# Nanobody contacts with a putative pre-16S rRNA nuclease

The target is a bacterial putative pre-16S rRNA nuclease.

Target sequence: MKRILGIDWGEKKMGVSVSDLLHITASGVGVFYGDKEEKMKKIGELIKKYDVEKIVLGLPISLSGKIENQGKMTLEIKDEIEERFKIKIELIDERFTSKISKDKFSYEKKKGLKIKQKKIEDDVSSAIIILNSYLSRLR

Starting nanobody (numbered sequentially along the chain): DVQLVESGGGVVQPGGSLRLSCVASGYISSDGSMGWYRQAPGKEREKVAHILAYGYTIYADSAKGRFTISRDESKNTVYLQMNSLRPEDTAAYYCRAWVTDVAEEYWGQGTLVTVSS

In silico complex, binder last:
């Protein structure tokens, strides 16, 4: 199978993650800074580098289900990526990814487990959480 | 397969209005993306107005305030209401759909809009 790319798009930066070939785990790729065109060019490079078949893109939605300015930007970026690269994009509703991440970290803190997830939580963790949310739906 | 058929083009005076229709045949999911492009003679094709996932609409700067895109899901149809038309709006107008499930784009054959006095 080909890999899946996870993206957390922001105005100033984007976080990126990539799946394994079995679509089971997500790993951080990096955080990339720049304007829209620079970030689009990087996406094209990563599609080629990882032989990507699909992109998963986080969609900020308010708890009321309303799509606000950041969500509108994300929908516009989805449209532009699809037009430029002709690649399938799945949107992940971020209302539930934040809850899942929060519950996971709370559970691990309560158990006193020594897990490296705090180090991943940094600049790329949102992209990993987004991609993992998608991958978990496949199972 | 999806087929797109545009209609509603014609000749109109400056300041006039036209309503374009794009009827889709075949399956388009409720989260499908549909919109309008145009191409004037000697120019590149450009975006005009689109309905994206969740019903969010976007407009090119040249269309804002004058054009309105809408969708009637019961008729599987997308409309472009064009008001306050100007000679620079003269172009062939094309309907486009992106179908997420198959990662494919579909185009109509186009409808001509001519704005002249």
């Amino acid at each position: 199978m080909k890999r899946i790319l996870g993206i957390d798009w922001g105005e100033k930066k984007m976080g990126v993650s990539v799946s394994d070939l079995l679509h089971i785990t997500a790993s951080g790729v990096g955080v990339f800074y720049g304007d829209k065109e620079e970030k689009m060019k990087k996406i094209g490079e990563l599609i080629k580098k990882y032989d990507v078949e699909k992109i998963v893109l986080g969609l900020p939605i308010s708890l009321s289900g309303k799509i606000e300015n950041q969500g509108k930007m994300t929908l516009e970026i989805k449209d532009e990526i699809e037009e430029r690269f002709k690649i399938k994009i799945e949107l992940i509703d971020e209302r539930f990814t934040s809850k899942i991440s929060k519950d996971k970290f709370s559970y691990e803190k309560k158990k006193g487990l020594k897990i490296k997830q705090k180090k991943i939580e940094d600049d790329v963790s949102s992209a990993i959480i987004i991609l993992n949310s998608y991958l978990s739906r496949l199972r | 397969d999806v087929q797109l058929v545009e209609s509603g083009g014609g000749v109109v005076q400056p300041g006039g209005s036209l309503r374009l229709s794009c009827v889709a045949s075949g399956y388009i999911s409720s989260d499908g993306s549909m919109g309008w492009y145009r191409q004037a003679p000697g120019k590149e094709r450009e975006k005009v107005a689109h309905i994206l996932a969740y019903g969010y609409t976007i407009y090119a700067d040249s269309a804002k305030g004058r054009f309105t895109i809408s969708r009637d899901e019961s008729k599987n149809t997308v409309y472009l209401q064009m008001n306050s038309l100007r000679p620079e709006d003269t172009a062939a107008y094309y309907c486009r759909a992106w179908v997420t499930d198959v990662a494919e784009e579909y185009w109509g054959q186009g409808t001509l809009v001519t704005v002249s006095s």

All structures and binding outcomes here come from computation, with no experimental measurement behind them.

## CDR2 and the target helix

Trial 1 puts glycine in place of Tyr54, leucine in place of Ile58 and phenylalanine in place of Arg96. Tyr54 lies against target Leu59, Ile67 and Leu75, Ile58 meets target Glu76, and Arg96 in CDR3 grazes target Glu83. Predicted engagement is greatly reduced relative to the starting design. No reliable pose emerges. Glycine probably leaves the hydrophobic patch uncovered, though all three changes may contribute.

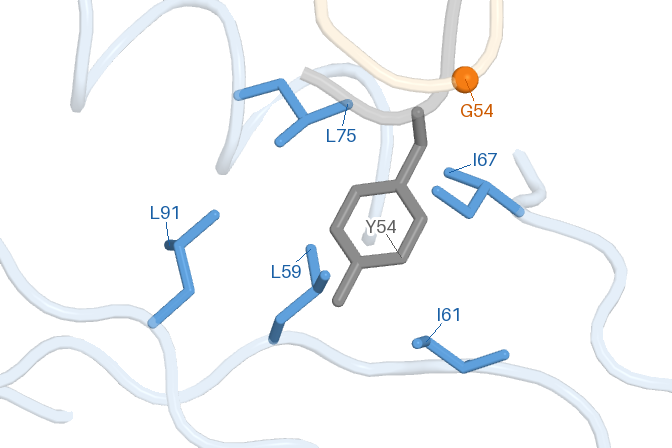
Glycine in place of Tyr54, overlaid on the earlier pose near target Leu59, Ile67 and Leu75, with the old side chain gray, the new residue orange and target residues blue. Dashes in these pictures mark polar contacts in a single prediction; only those that persist from model to model count as bonds in the text.

Trial 2 puts leucine in place of Tyr56 and threonine in place of Ile58. Tyr56 contacts target Lys72, Leu75 and Glu76, hydrogen bonding to the last, which Ile58 also touches. In this variant, predicted binding is stronger than in the starting design, and both changes are kept. Leu56 retains the target Lys72 and Leu75 contacts, and Thr58 meets target Glu76. Compact nonpolar packing may matter more here than the lost hydrogen bond.

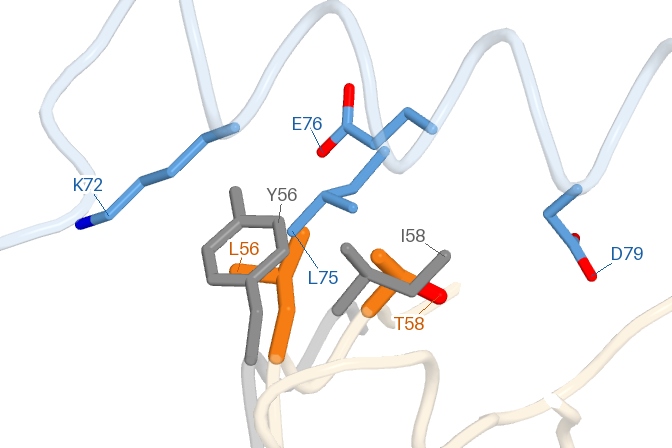
Leucine in place of Tyr56 and threonine in place of Ile58, beside target Lys72, Leu75 and Glu76.

## Contacts across the three loops

Trial 3 puts threonine in place of Asp31, glutamine in place of Leu52 and serine in place of Thr100. The Asp31 backbone in CDR1 hydrogen bonds to target Lys78, Leu52 rests on target Glu76 and Asp79, and Thr100 in CDR3 touches target Lys88. This binder is predicted to engage far less tightly than the best design so far. Its placement is uncertain, and polar glutamine may be a poor match for leucine's packing.

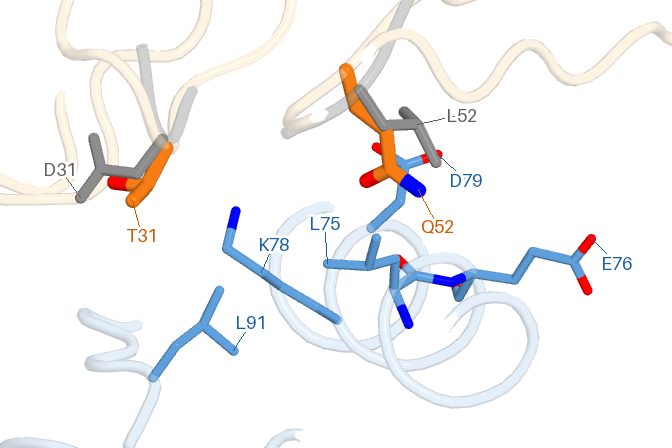
Glutamine in place of Leu52 and threonine in place of Asp31, near target Glu76, Lys78 and Asp79.

Trial 4 puts aspartate in place of Gly32, tyrosine in place of Leu56 and isoleucine in place of Thr58. Gly32 has no steady contact, while Leu56 touches target Lys72 and Leu75, and Thr58 target Glu76. Computed engagement falls far below that of the best design so far. Tyr56 regains its hydrogen bond, Leu52 reaches target Leu75, and Asp32 stays free, but Asp31 loses its bond to target Lys78. That loss and the reversal of trial 2 may both count.

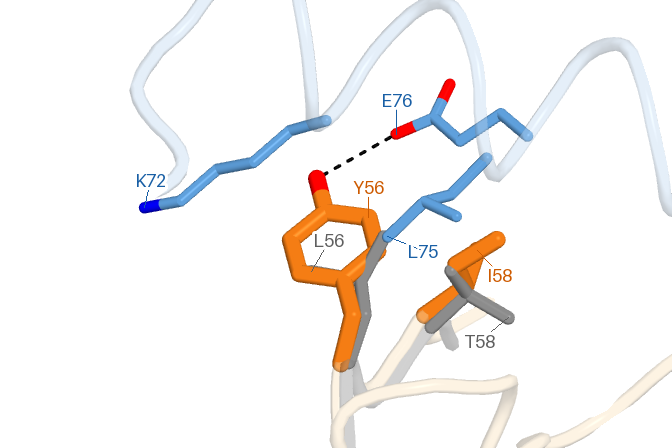
Tyrosine in place of Leu56 and isoleucine in place of Thr58, beside target Lys72, Leu75 and Glu76.

Trial 5 puts serine in place of Trp98 and aspartate in place of Thr100. Trp98 lies against target Glu82 and Lys86, hydrogen bonding to the glutamate, and Thr100 touches target Lys88. The modelled association is much weaker than in the best design so far. No dependable pose forms. Serine cannot supply the indole's broad surface, and aspartate may be repelled by target Glu82.

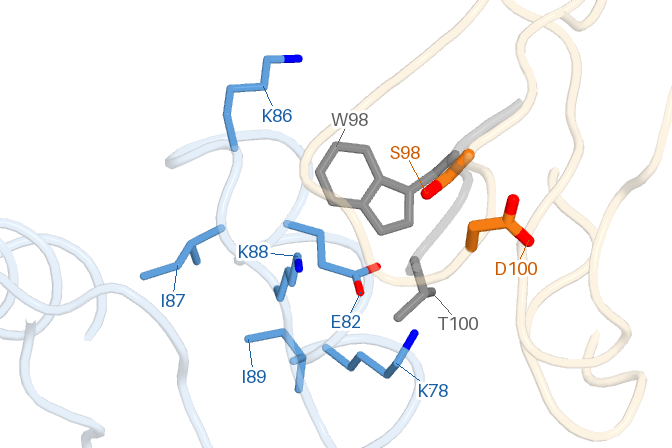
Serine in place of Trp98 and aspartate in place of Thr100, near target Glu82, Lys86 and Lys88.

Trial 6 puts tyrosine in place of Leu56, which contacts target Lys72 and Leu75, and tryptophan in place of Ala103, which contacts target Lys88. The binder bearing both is expected to hold far less tightly than the best design so far. Its pose is unresolved. The starting design accommodates Tyr56, so crowding by Trp103 is a plausible cause.

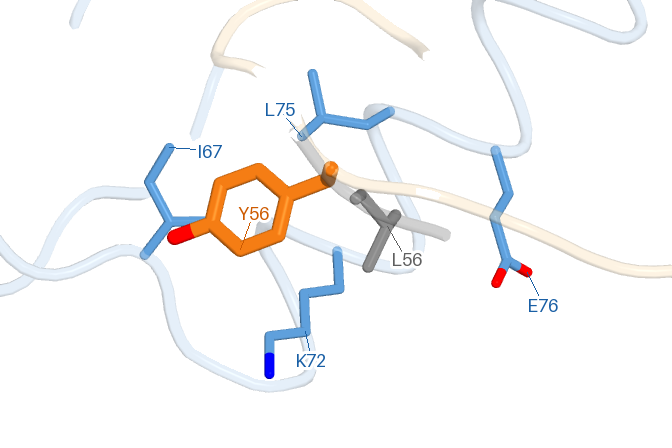
Tyrosine in place of Leu56, near target Lys72, Leu75 and Glu76.

Trial 7 puts serine in place of both Leu52, which rests on target Glu76 and Asp79, and Asp101, which grazes target Lys88. Predicted engagement is sharply reduced relative to the best design so far. There is no convincing pose, perhaps because Ser52 offers too little surface to the helix.

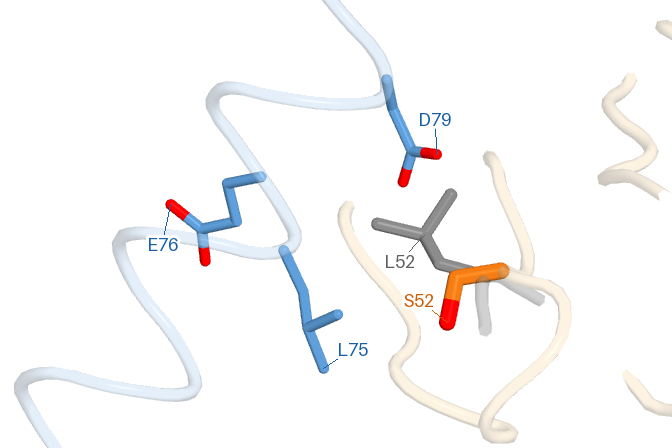
Serine in place of Leu52, near target Leu75, Glu76 and Asp79.

Trial 8 puts threonine in place of Ser33, serine in place of Ala53 and arginine in place of Leu56. Ser33 hydrogen bonds to target Asp79, Ala53 brushes target Leu75, and Leu56 contacts target Lys72 and Leu75. Computed binding is much weaker than in the best design so far. The binder finds no clear position. Arg56 may be repelled by target Lys72, although its effect is not isolated.

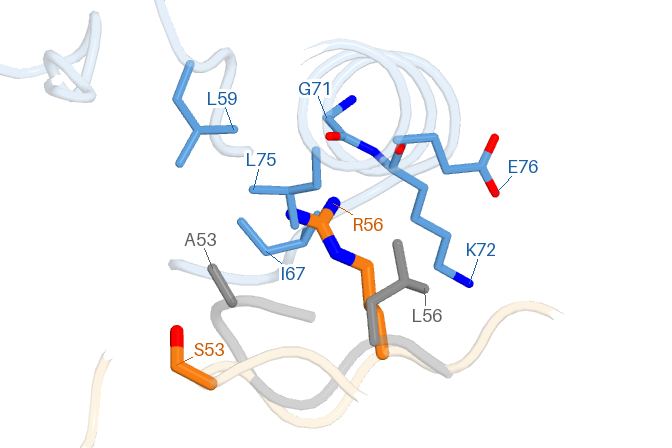
Arginine in place of Leu56 and serine in place of Ala53, overlaid on the earlier pose near target Lys72 and Leu75.

## Where the target helix meets the strand

Trial 9 puts asparagine in place of Asp31, isoleucine in place of Val99 and serine in place of Thr100. The Asp31 backbone bonds to target Lys78, Val99 has no steady contact, and Thr100 touches target Lys88. This binder is predicted to engage more tightly than the best design so far, and all three changes carry forward. Asn31 keeps the backbone bond and adds one to the backbone of target Ile89. Ser100 hydrogen bonds to target Lys78 and Glu82, while Ile99 remains free. The new bonds probably explain the gain, though Ser100 does not rescue trial 3.

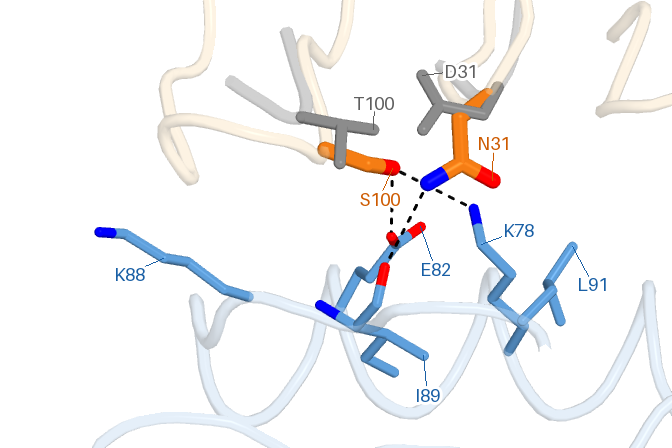
Serine in place of Thr100 and asparagine in place of Asp31, with target Lys78, Glu82 and Ile89.

Trial 10 puts asparagine in place of Leu56, lysine in place of Thr58 and tryptophan in place of Ser100. The old residues contact target Lys72 and Leu75, Glu76, and Lys78 and Glu82, respectively. Modelled engagement drops steeply from the best design so far. No reliable pose remains. Tryptophan probably overfills serine's polar site, while asparagine gives up nonpolar packing.

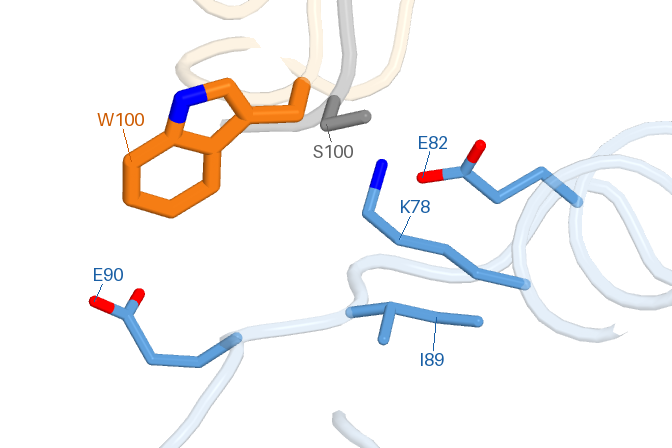
Tryptophan in place of Ser100, overlaid on the earlier pose near target Lys78 and Glu82.

Trial 11 puts arginine in place of Asn31, which bonds to target Lys78 and Ile89, and isoleucine in place of Leu52, which rests on target Glu76 and Asp79. Predicted binding is weaker than in the best design so far. Arg31 trades the Ile89 bond for a salt bridge with target Glu90, Ile52 adds target Leu75, and the Asp101 backbone bonds to target Lys88. These added contacts do not explain the decline, but the lost Ile89 bond might.

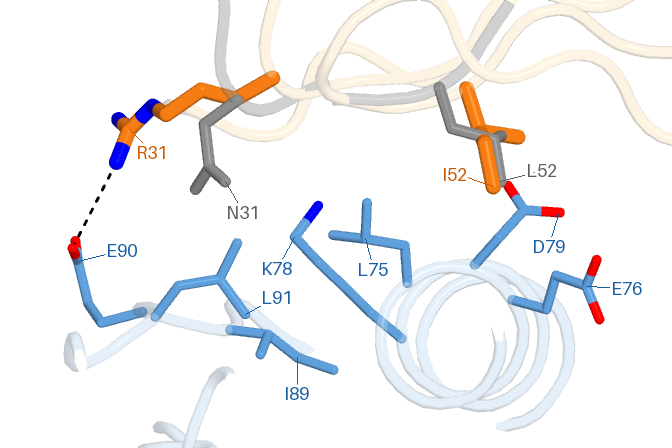
Isoleucine in place of Leu52 and arginine in place of Asn31, with target Leu75, Lys78, Ile89 and Glu90.

Trial 12 puts glycine in place of Tyr54 and tyrosine in place of Leu56. Tyr54 covers target Leu59, Ile61, Ile67 and Leu75, and Leu56 contacts target Lys72 and Leu75. The binder is expected to engage far less tightly than the best design so far. As in trial 1, the pose is uncertain, suggesting that the patch needs a substantial side chain.

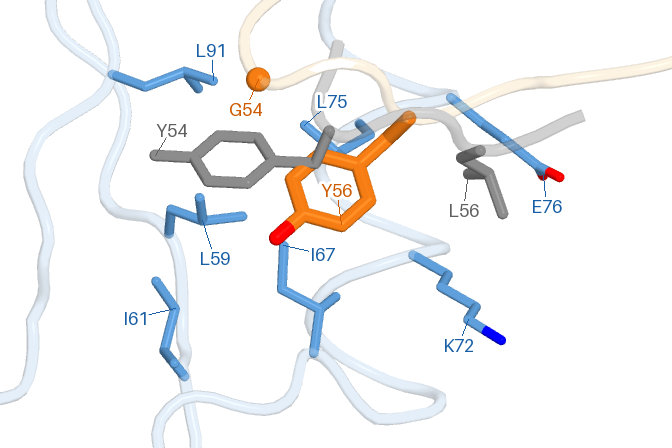
Glycine in place of Tyr54 and tyrosine in place of Leu56, near target Leu59, Ile67, Lys72 and Leu75.

Trial 13 puts tryptophan in place of Leu52, which rests on target Glu76 and Asp79, and tyrosine in place of Glu105, which forms a salt bridge with target Lys86. Computed engagement is greatly reduced relative to the best design so far. No pose is well supported. Crowding at the helix and loss of the charge pair are both plausible causes.

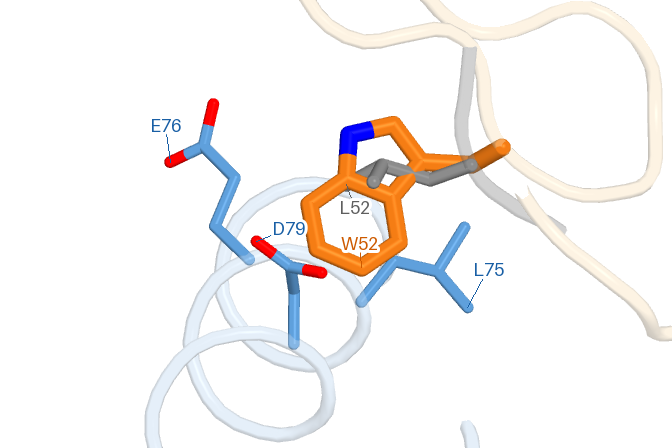
Tryptophan in place of Leu52, overlaid on the earlier pose near target Leu75, Glu76 and Asp79.

Trial 14 puts leucine in place of Asn31, which bonds to target Lys78 and Ile89, and glycine in place of Ser100, which bonds to target Lys78 and Glu82. Predicted binding is far weaker than in the best design so far. The binder has no settled placement, probably because neither replacement can make side-chain hydrogen bonds.

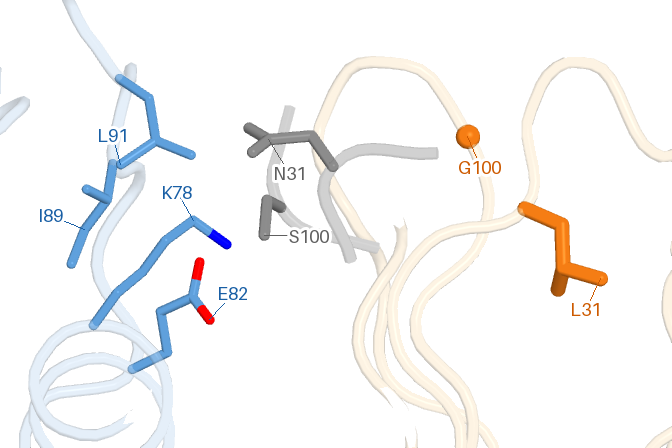
Leucine in place of Asn31 and glycine in place of Ser100, overlaid on the earlier pose near target Lys78, Glu82 and Ile89.

## The hydrophobic patch and its surroundings

Trial 15 puts aspartate in place of Gly32, which has no steady contact, and arginine in place of Tyr54, which covers target Leu59, Ile61, Ile67 and Leu75. This binder is predicted to engage more tightly than the best design so far, and both changes are retained. Arg54 keeps all but the Ile61 contact, presumably through its long aliphatic stem. Ala53 now meets target Lys78, Asp32 stays free, and Asp101 approaches like-charged target Glu90. The contacts do not clearly account for the gain.

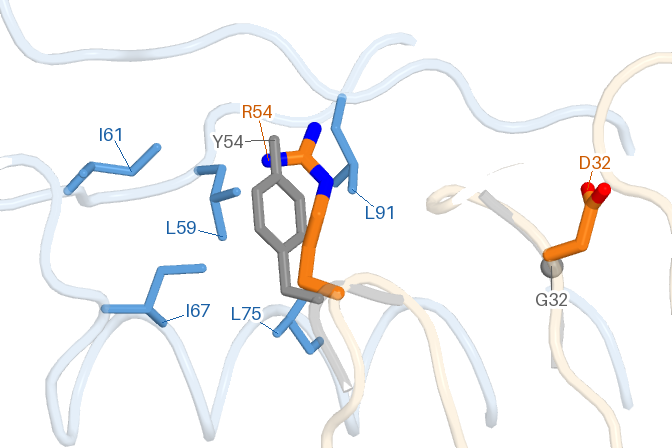
Arginine in place of Tyr54 and aspartate in place of Gly32, with target Leu59, Ile67 and Leu75.

Trial 16 puts isoleucine in place of both Leu56, now touching target Lys72, Leu75 and Glu76, and Thr58, now only grazing target Glu76. Modelled engagement is reduced relative to the best design so far. Ile56 loses the Glu76 contact, while Ile58 makes a fuller one. Isoleucine's branching near the backbone may suit position 56 less well.

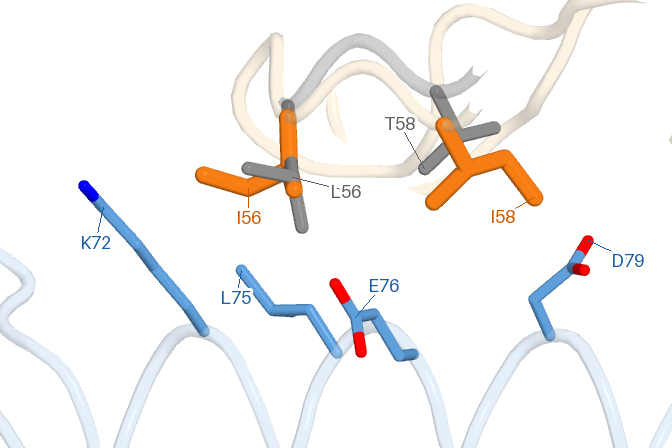
Isoleucine in place of Leu56 and Thr58, beside target Lys72, Leu75 and Glu76.

Trial 17 puts glutamine in place of Asn31, glycine in place of Leu52 and asparagine in place of Asp101. Asn31 bonds to target Lys78 and Ile89, Leu52 rests on target Glu76 and Asp79, and Asp101 lies near target Glu90. Predicted binding is weaker than in the best design so far. Gln31 shifts from target Ile89 to Leu91, Gly52 only brushes target Asp79, and Asn101 makes glancing contacts. Binder His50 and Arg54 gain hydrogen bonds, but the salt bridges from Lys47 to target Asp79 and from Glu105 to target Lys86 disappear. These losses probably outweigh the relief of charge repulsion.

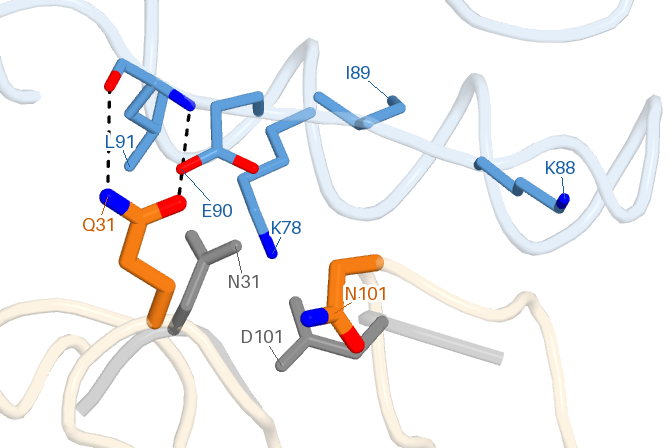
Glutamine in place of Asn31 and asparagine in place of Asp101, near target Lys78, Ile89, Glu90 and Leu91.

## What the target wants from a binder

The best design overall is that of trial 15, which includes the changes from trials 2 and 9. Its modelled interface is confident, and its predicted binding is far stronger than at the start.

Final sequence: DVQLVESGGGVVQPGGSLRLSCVASGYISSNDSMGWYRQAPGKEREKVAHILARGLTTYADSAKGRFTISRDESKNTVYLQMNSLRPEDTAAYYCRAWISDVAEEYWGQGTLVTVSS

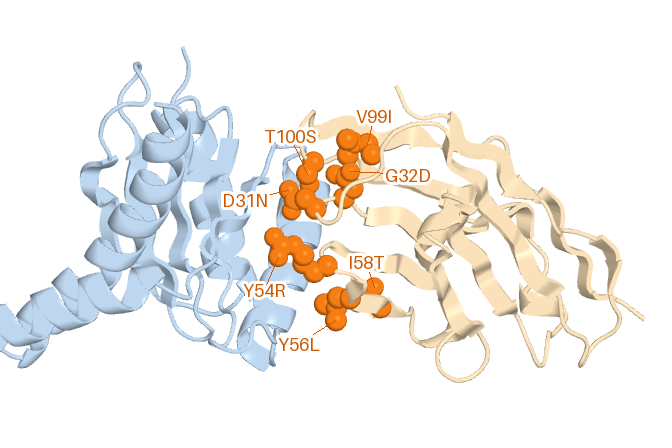
The final complex, with the target pale blue, the binder pale orange and side chains that differ from the start as orange spheres.

Every trial combines changes, so preferences at single positions are inferences. In CDR2, the predictions favor a long side chain at 54 over target Leu59, Ile67 and Leu75, and leucine at 52 and 56 against the helix. They favor compact polar residues, Asn31 and Ser100, bonding to target Lys78, Glu82 and the Ile89 backbone. They also favor keeping Trp98 against target Glu82 and Lys86, framework Lys47 paired with target Asp79 and Glu83, and Glu105 paired with target Lys86.

The predictions argue against glycine at 54, replacing Leu52, shrinking Trp98, and adding bulk at 100 or 103.